Target, a bacterial chromate resistance exported family protein (possibly a single domain of it): MKWVTRERPKIDRIACPWLIARFIDKEPEFLYKPTASVLQVAQDTGAIPYDVRGVELTHDGDLCSFDAFLKKYELTDPALQQLTVIVRGADTSRLDLAPQSAGL

Starting minibinder, 81 residues: GPSLIEFMFDLLVFIVKDYKAGKISGEEAAEAIVELMNSPEVREYAKQIKKHPEVKDEILDFFKNMPKLRKYYEKLLKELN

The predicted pose of the binder on its target:
């Protein structure tokens, strides 16, 4: 299947392709498009959009898009439930990395 | 089994491979790796990475070409020793 999200992925948009490839879709194709184009590309190509406004597979309140995938595809593995906490926390935190900042 | 640690390692390698395939930029990959490695399990990561040379070699190879992340890389090496 084709999957489409916005360019400049953060951890949630990087972790979601991993989750898709390992547990959801045996032959995924990942498309990255400008935010304004994502829904049109989904319509034109049949790709499933994620992590953009107005779609099912996106953040919801305090929950990230990774949480939405676990819910929709009924992925109840305790290790995935622990991993989503890490992904959710990483998605909301600012590291010392602000492009310059991790003392790098 | 210890599937959280294995999933975290598989995800780390996936990020590096996604960068090498041109799917994400080096900065996007580096930010994601650093964010994951700042998790509460950082100390456990370091201990387990020594047991998985494929993961260790991929991460080290990635960071050797990313000088603005060298402090994180040196911290990781210190935890591995």
């Amino acid at each position: 299947m084709k999957w489409v999200t916005r360019e400049r992925p953060k951890i949630d948009r990087i972790a979601c392709p991993w989750l898709i490839a390992r547990f959801i879709d045996k032959e995924p194709e990942f498309l990255y498009k400008p935010t304004a184009s994502v829904l049109q590309v989904a319509q034109d190509t049949g790709a499933i959009p994620y992590d953009v406004r107005g779609v099912e597979l996106t953040h919801d309140g305090d929950l990230c898009s990774f949480d939405a995938f676990l819910k929709k595809y009924e992925l109840t593995d305790p290790a995935l439930q622990q991993l989503t906490v890490i992904v959710r926390g990483a998605d909301t935190s600012r590291l010392d990395l602000a492009p310059q900042s991790a003392g790098l | 089994g210890p599937s959280l640690i294995e999933f975290m390692f598989d995800l780390l390698v996936f990020i590096v491979k996604d960068y090498k395939a041109g799917k994400i930029s080096g900065e996007e990959a580096a930010e994601a790796i650093v964010e994951l490695m700042n998790s509460p399990e950082v100390r456990e990561y370091a201990k387990q990475i020594k047991k998985h040379p494929e993961v260790k070699d991929e991460i080290l190879d990635f960071f050797k070409n990313m000088p603005k992340l060298r402090k994180y890389y040196e911290k990781l090496l210190k935890e591995l020793n």

The site on the target comprised a helical stretch bearing I11, I14, A15, P17, W18, A21, R22 and F23, a second helical patch bearing A79, L80, Q82, L83, I86, G89 and A90, and the loop residues R8, P9 and D77. The binder faced this largely nonpolar surface with its first two helices.

All structures were computed, and every effect was inferred by comparing predicted complexes, with nothing measured. Mutations always refer to the binder. Each design was built on and compared with the best one so far, called the reference, which was initially the starting sequence.

## Design 1

In F14->Y + K68->Y, the original F14, in helix 1, lay against target P17 and W18, while K68, in helix 5, had no steady contact. When the pair was modeled, the complex was destabilized, and it was not kept. Y14 retained both partners and added target I14, while Y68 stayed off the target. The contacts did not explain the loss, which could have come from the added hydroxyl at position 14 or from an effect of Y68 on the fold.

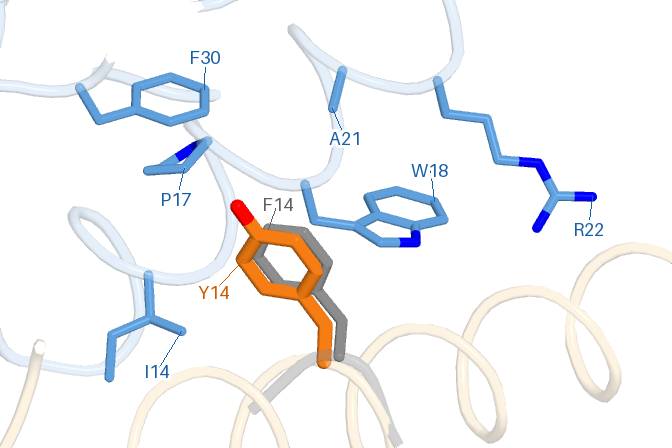
F14->Y near target I14, P17 and W18, with the old side chain in gray, the new one in orange and target residues in blue. These views use one predicted model apiece and draw its polar contacts as dashes; only those that persist from model to model count as bonds in the text.

## Design 2

D10->P + E31->L replaced a helix 1 aspartate that hydrogen bonded to target W18 and formed a salt bridge with R22, and a helix 2 glutamate resting on target L97. The pair was expected to weaken binding and was discarded. The binder shifted, with P10 only grazing target W18 and R22, and L31 grazing R94. Proline can supply neither polar interaction and tends to distort helices, making it the likelier cause, although it was not tested alone.

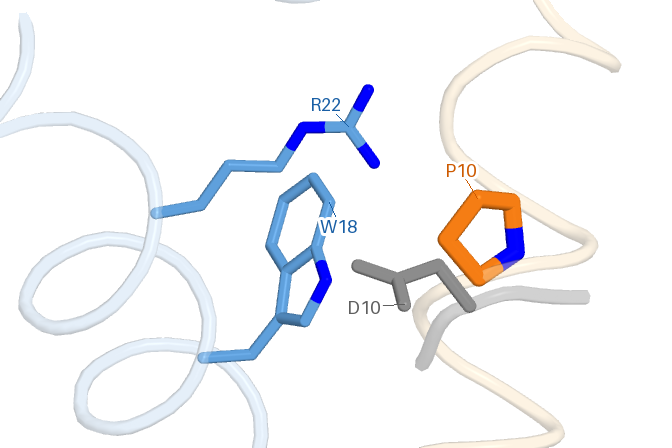
D10->P beside target W18 and R22.

## Design 3

F14->M + L36->Y altered the ring lying on target P17 and W18 and a helix 2 leucine touching target I11. In the reference, the combination appeared highly unfavorable to predicted binding, and it was dropped. No reliable bound arrangement emerged. Loss of a flat aromatic face or crowding by the larger tyrosine could have been responsible.

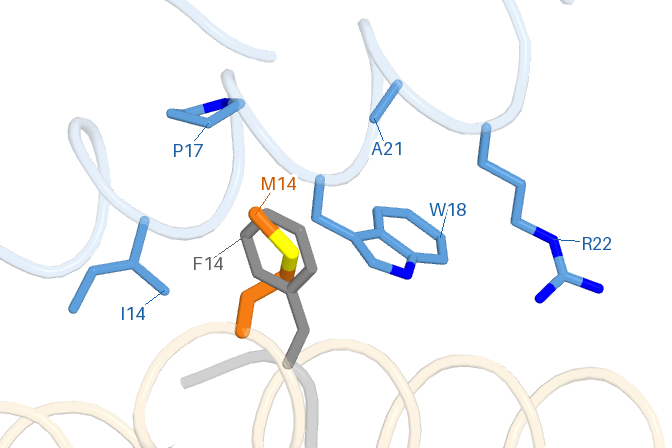
F14->M with target I14, P17, W18, A21 and R22.

## Design 4

E31->Q + K71->E changed the glutamate against target L97 and a helix 5 lysine that brushed target L104. Relative to the reference, the pair was predicted to be roughly neutral for binding and was not adopted. Neither new residue made a steady contact, suggesting that both original contacts were peripheral.

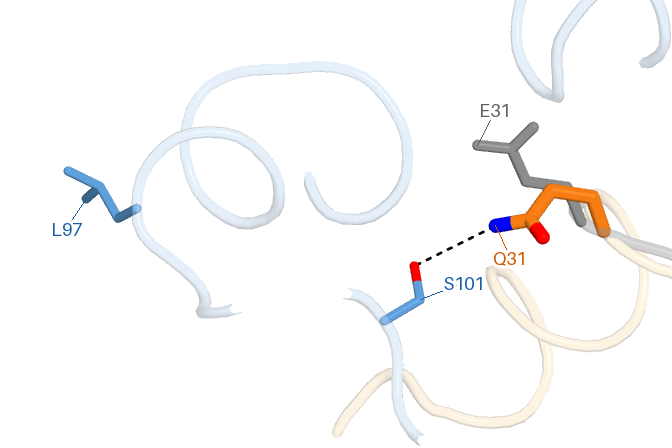
E31->Q near target L97 and S101.

## Design 5

F14->K + D18->N placed a charge where the phenylalanine had covered target P17 and W18, and neutralized a helix 1 aspartate with no steady contact. With these mutations, the binder was predicted to hold the target far less firmly, so the reference stood. The complex could not be modeled with confidence. Lysine is a poor match for a nonpolar patch, though a contribution from N18 could not be excluded.

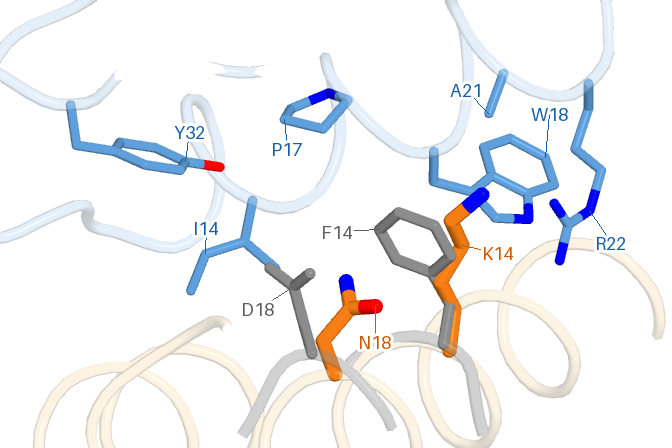
F14->K + D18->N laid onto the reference pose, with target I14, P17, W18, A21, R22 and Y32.

## Design 6

D10->Y + F14->M changed both the polar partner of target W18 and R22 and the ring against target P17 and W18. Once these mutations were made, the predicted interaction was severely undermined, and they were rejected. No dependable pose was found. Both residues had engaged target W18, so the pair probably stripped too much support from one spot.

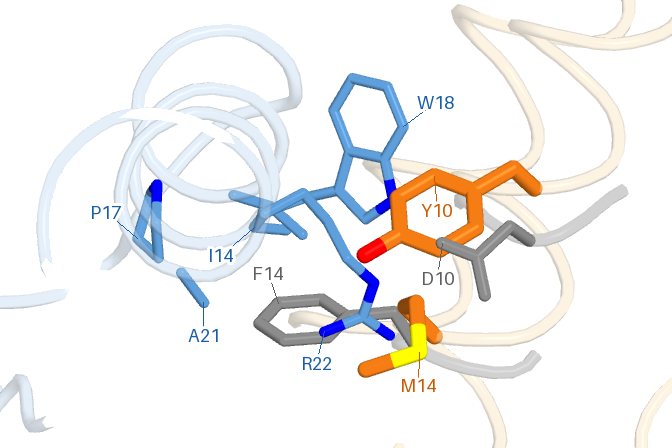
D10->Y + F14->M laid onto the reference pose, with target I14, P17, W18, A21 and R22.

## Design 7

K71->E alone reversed the charge of the lysine that skimmed target L104. When it was modeled, the complex was essentially unaffected, and the reference was retained. E71 had no steady partner, and binder I24 lost its contact with target P9. Charge at this outlying position seemed to matter little.

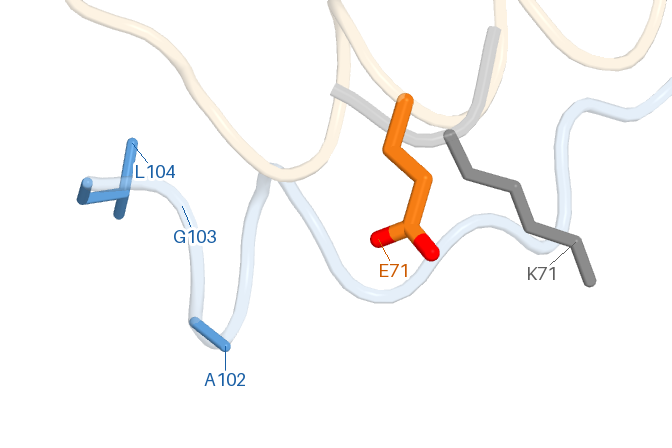
K71->E near target A102, G103 and L104.

## Design 8

E28->L + E35->I made two helix 2 glutamates nonpolar. E28 had rested on target R8 and P9, and E35 had lightly touched target I11 and A90. The pair was expected to reduce binding and was set aside. L28 met target P9, K10 and I14 but left R8, while I35 settled on A90. Removing acidic groups near the basic R8 and K10 may have cost more than the new packing returned.

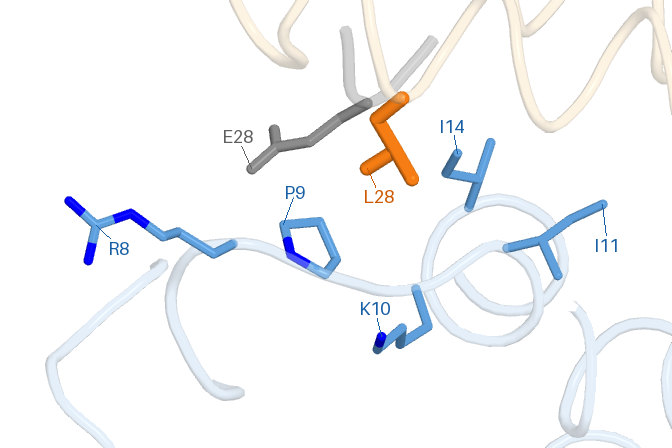
E28->L among target R8, P9, K10, I11 and I14.

## Design 9

E31->N + K71->E revisited the residues beside target L97 and L104, this time with a shorter amide at position 31. The pair seemed inconsequential for predicted binding and was not carried forward. Neither side chain engaged the target steadily. As in design 4, the binder apparently needed neither the charge of E31 nor its contact with target L97.

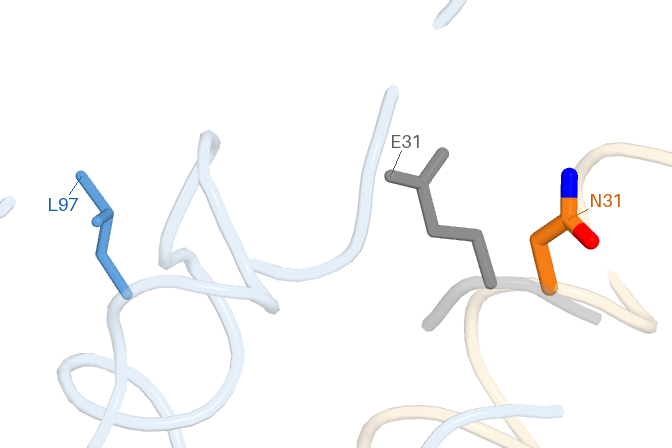
E31->N near target L97.

## Design 10

F14->W enlarged the ring that lay on target P17 and W18. Compared with the reference, it was likely neutral for predicted binding, and phenylalanine was kept. W14 preserved both contacts and extended to target A21, R22 and F30. The patch seemed to accept a larger aromatic face without rewarding the extra reach.

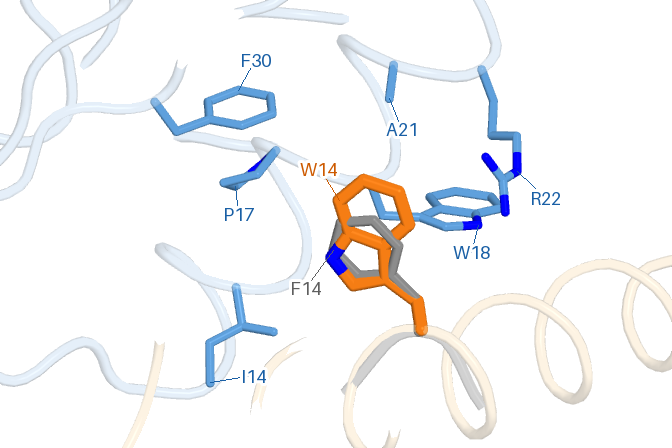
F14->W with target I14, P17, W18, A21, R22 and F30.

## Design 11

L69->G removed a helix 5 side chain that only just reached target L97. With this mutation, the modeled binder held the target about as firmly, and the reference was unchanged. G69 made no steady contact, again suggesting that target L97 contributed little. Glycine can destabilize a helix, a cost that a comparison of interfaces might miss.

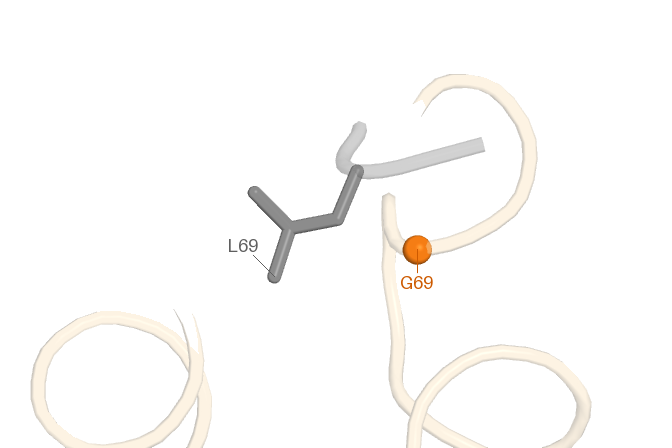
L69->G, with the old binder laid onto the new pose and no target residue close enough to draw.

## Design 12

F7->L shrank a helix 1 residue nestled among target W18, F23, A79 and L80. Once it was made, the predicted interaction was strengthened, and this design became the reference. L7 touched the same four residues, but the binder shifted its pose. The smaller, branched side chain may have let helix 1 sit more comfortably between the target's two helical patches.

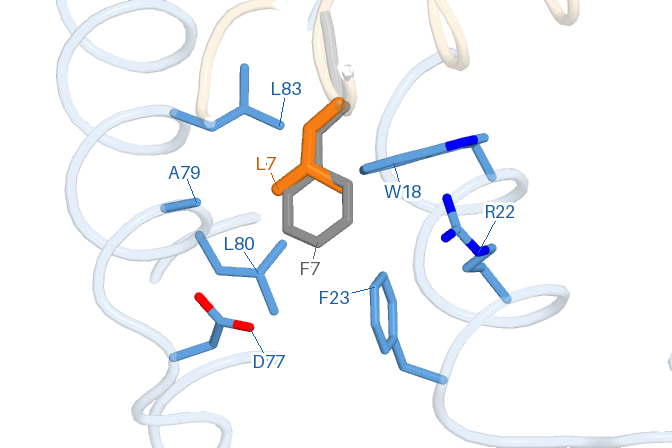
F7->L with target W18, R22, F23, D77, A79, L80 and L83.

## Design 13

N38->K + P40->A changed a helix 2 residue and a nearby loop proline, neither in steady contact with the target. When the pair was modeled, the complex was stabilized, and both mutations joined the reference. K38 and A40 also stayed clear of the target, so contacts did not explain the gain. An indirect effect on the end of helix 2 was possible, as both new residues favor helical structure.

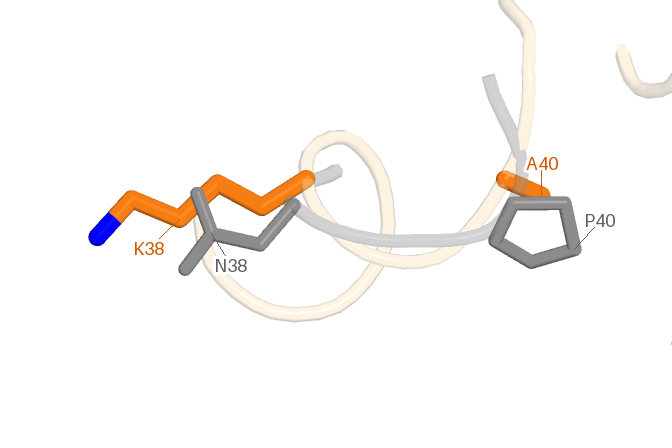
N38->K + P40->A, with no target residue close enough to draw.

## Design 14

M8->I + L11->Y altered two helix 1 residues, M8 against target I86 and L11 against target A15 and W18. The pair was expected to weaken binding and was not retained. I8 kept its partner, and Y11 added target I14 and a hydrogen bond to the A15 backbone. However, binder L4 lost target I86, L36 lost target I11, and a salt bridge from E31 to target K10 disappeared. The bulky tyrosine may have displaced its neighbors despite its own new contacts.

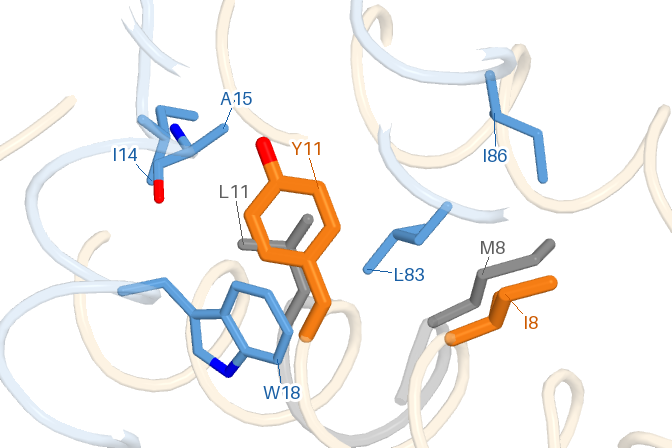
M8->I + L11->Y with target I14, A15, W18, L83 and I86.

## Design 15

E35->Y + M66->Q replaced the helix 2 glutamate, by then resting on target A90, and a loop methionine with no steady contact. In the reference, the pair appeared favorable to predicted binding, and both mutations were carried forward. Y35 packed against target I11, I86 and A90 and hydrogen bonded to the backbone of the latter two, while Q66 remained off the interface. Tyrosine plausibly offered a reach and a hydroxyl that the isoleucine of design 8 lacked, although its effect was not isolated.

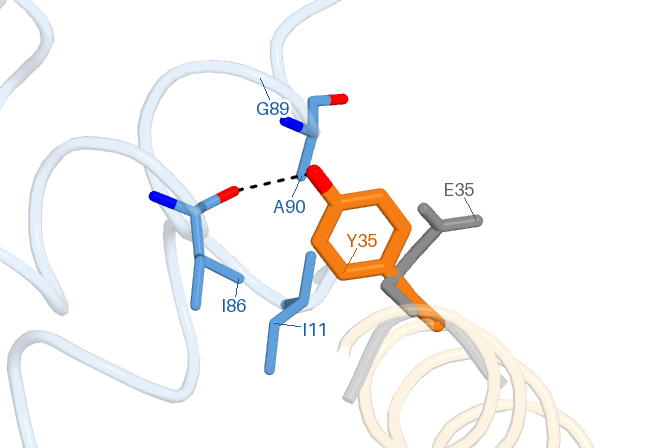
E35->Y with target I11, I86, G89 and A90.

## Design 16

L4->W + L11->I changed two helix 1 leucines, L4 against target Q82, L83 and I86, and L11 against target I11, A15 and W18. Relative to the reference, the pair was predicted to be strongly detrimental to binding and was discarded. W4 traded target L83 for A79, while I11 of the binder lost target I11 and A15 and gained L83. Leucine's shape probably fitted better at one or both positions.

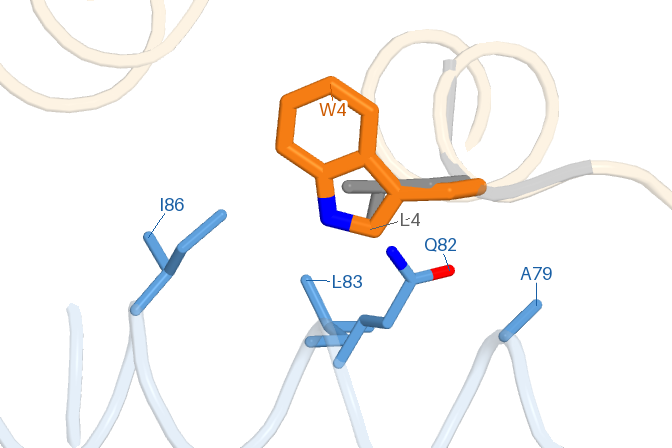
L4->W with target A79, Q82, L83 and I86.

## Design 17

F14->L substituted an aliphatic side chain for the ring on target P17 and W18. With it, the binder was predicted to hold the target much less firmly, and the reference was kept. L14 still touched target W18 but no longer P17. This single mutation suggested that a broad aromatic face was needed to cover both, consistent with the tolerance of tryptophan and the lost poses of the methionine and lysine designs.

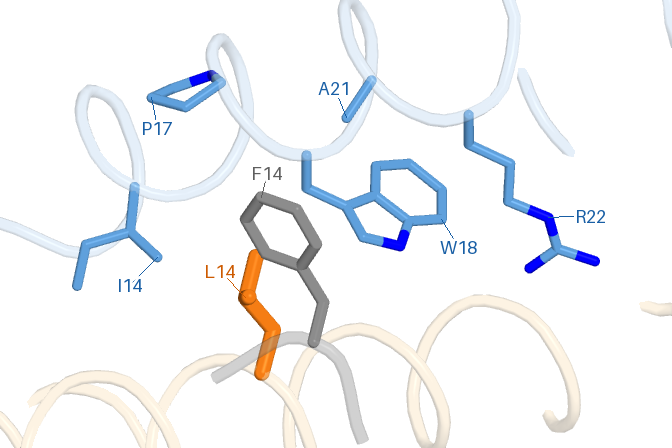
F14->L with target I14, P17, W18, A21 and R22.

## Final design and site preferences

The best design overall was design 15, which carried F7->L + E35->Y + N38->K + P40->A + M66->Q and was predicted, with a confidently modeled interface, to bind far better than the start.

Final sequence: GPSLIELMFDLLVFIVKDYKAGKISGEEAAEAIVYLMKSAEVREYAKQIKKHPEVKDEILDFFKNQPKLRKYYEKLLKELN

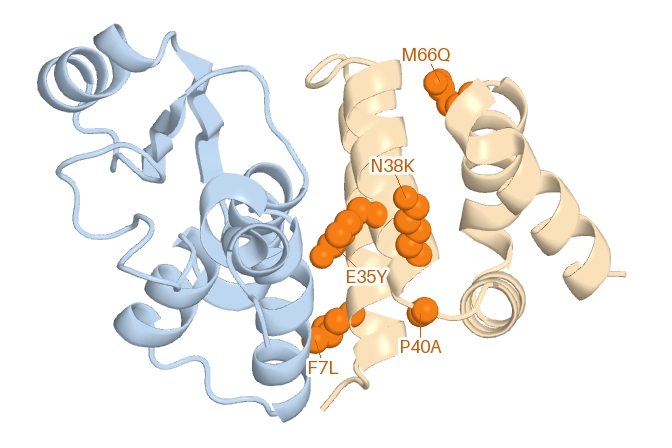
The whole final complex, with the target in pale blue, the binder in pale orange and side chains that differ from the start as orange spheres.

The predictions favored a nonpolar face on binder helix 1, centered on target W18. Position 14 was best served by phenylalanine or tryptophan across target P17 and W18, whereas position 7 preferred leucine to phenylalanine beside target W18, A79 and L80. Leucines at 4 and 11 and the D10 links to target W18 and R22 also appeared worth keeping, though they were changed only in pairs. On helix 2, the favored design had a tyrosine at 35 that bridged target I11, I86 and A90 and bonded to the target backbone, with A32 and L36 also covering target I11. Binder positions 31, 69 and 71 tolerated change.

The predictions argued against nonaromatic residues at 14 and, less directly, against tyrosine there, replacing D10, reshaping L4 or L11, and making E28 nonpolar. Additional contacts alone did not reliably improve predicted binding, and side chains that fitted without displacing their neighbors seemed to serve this target best.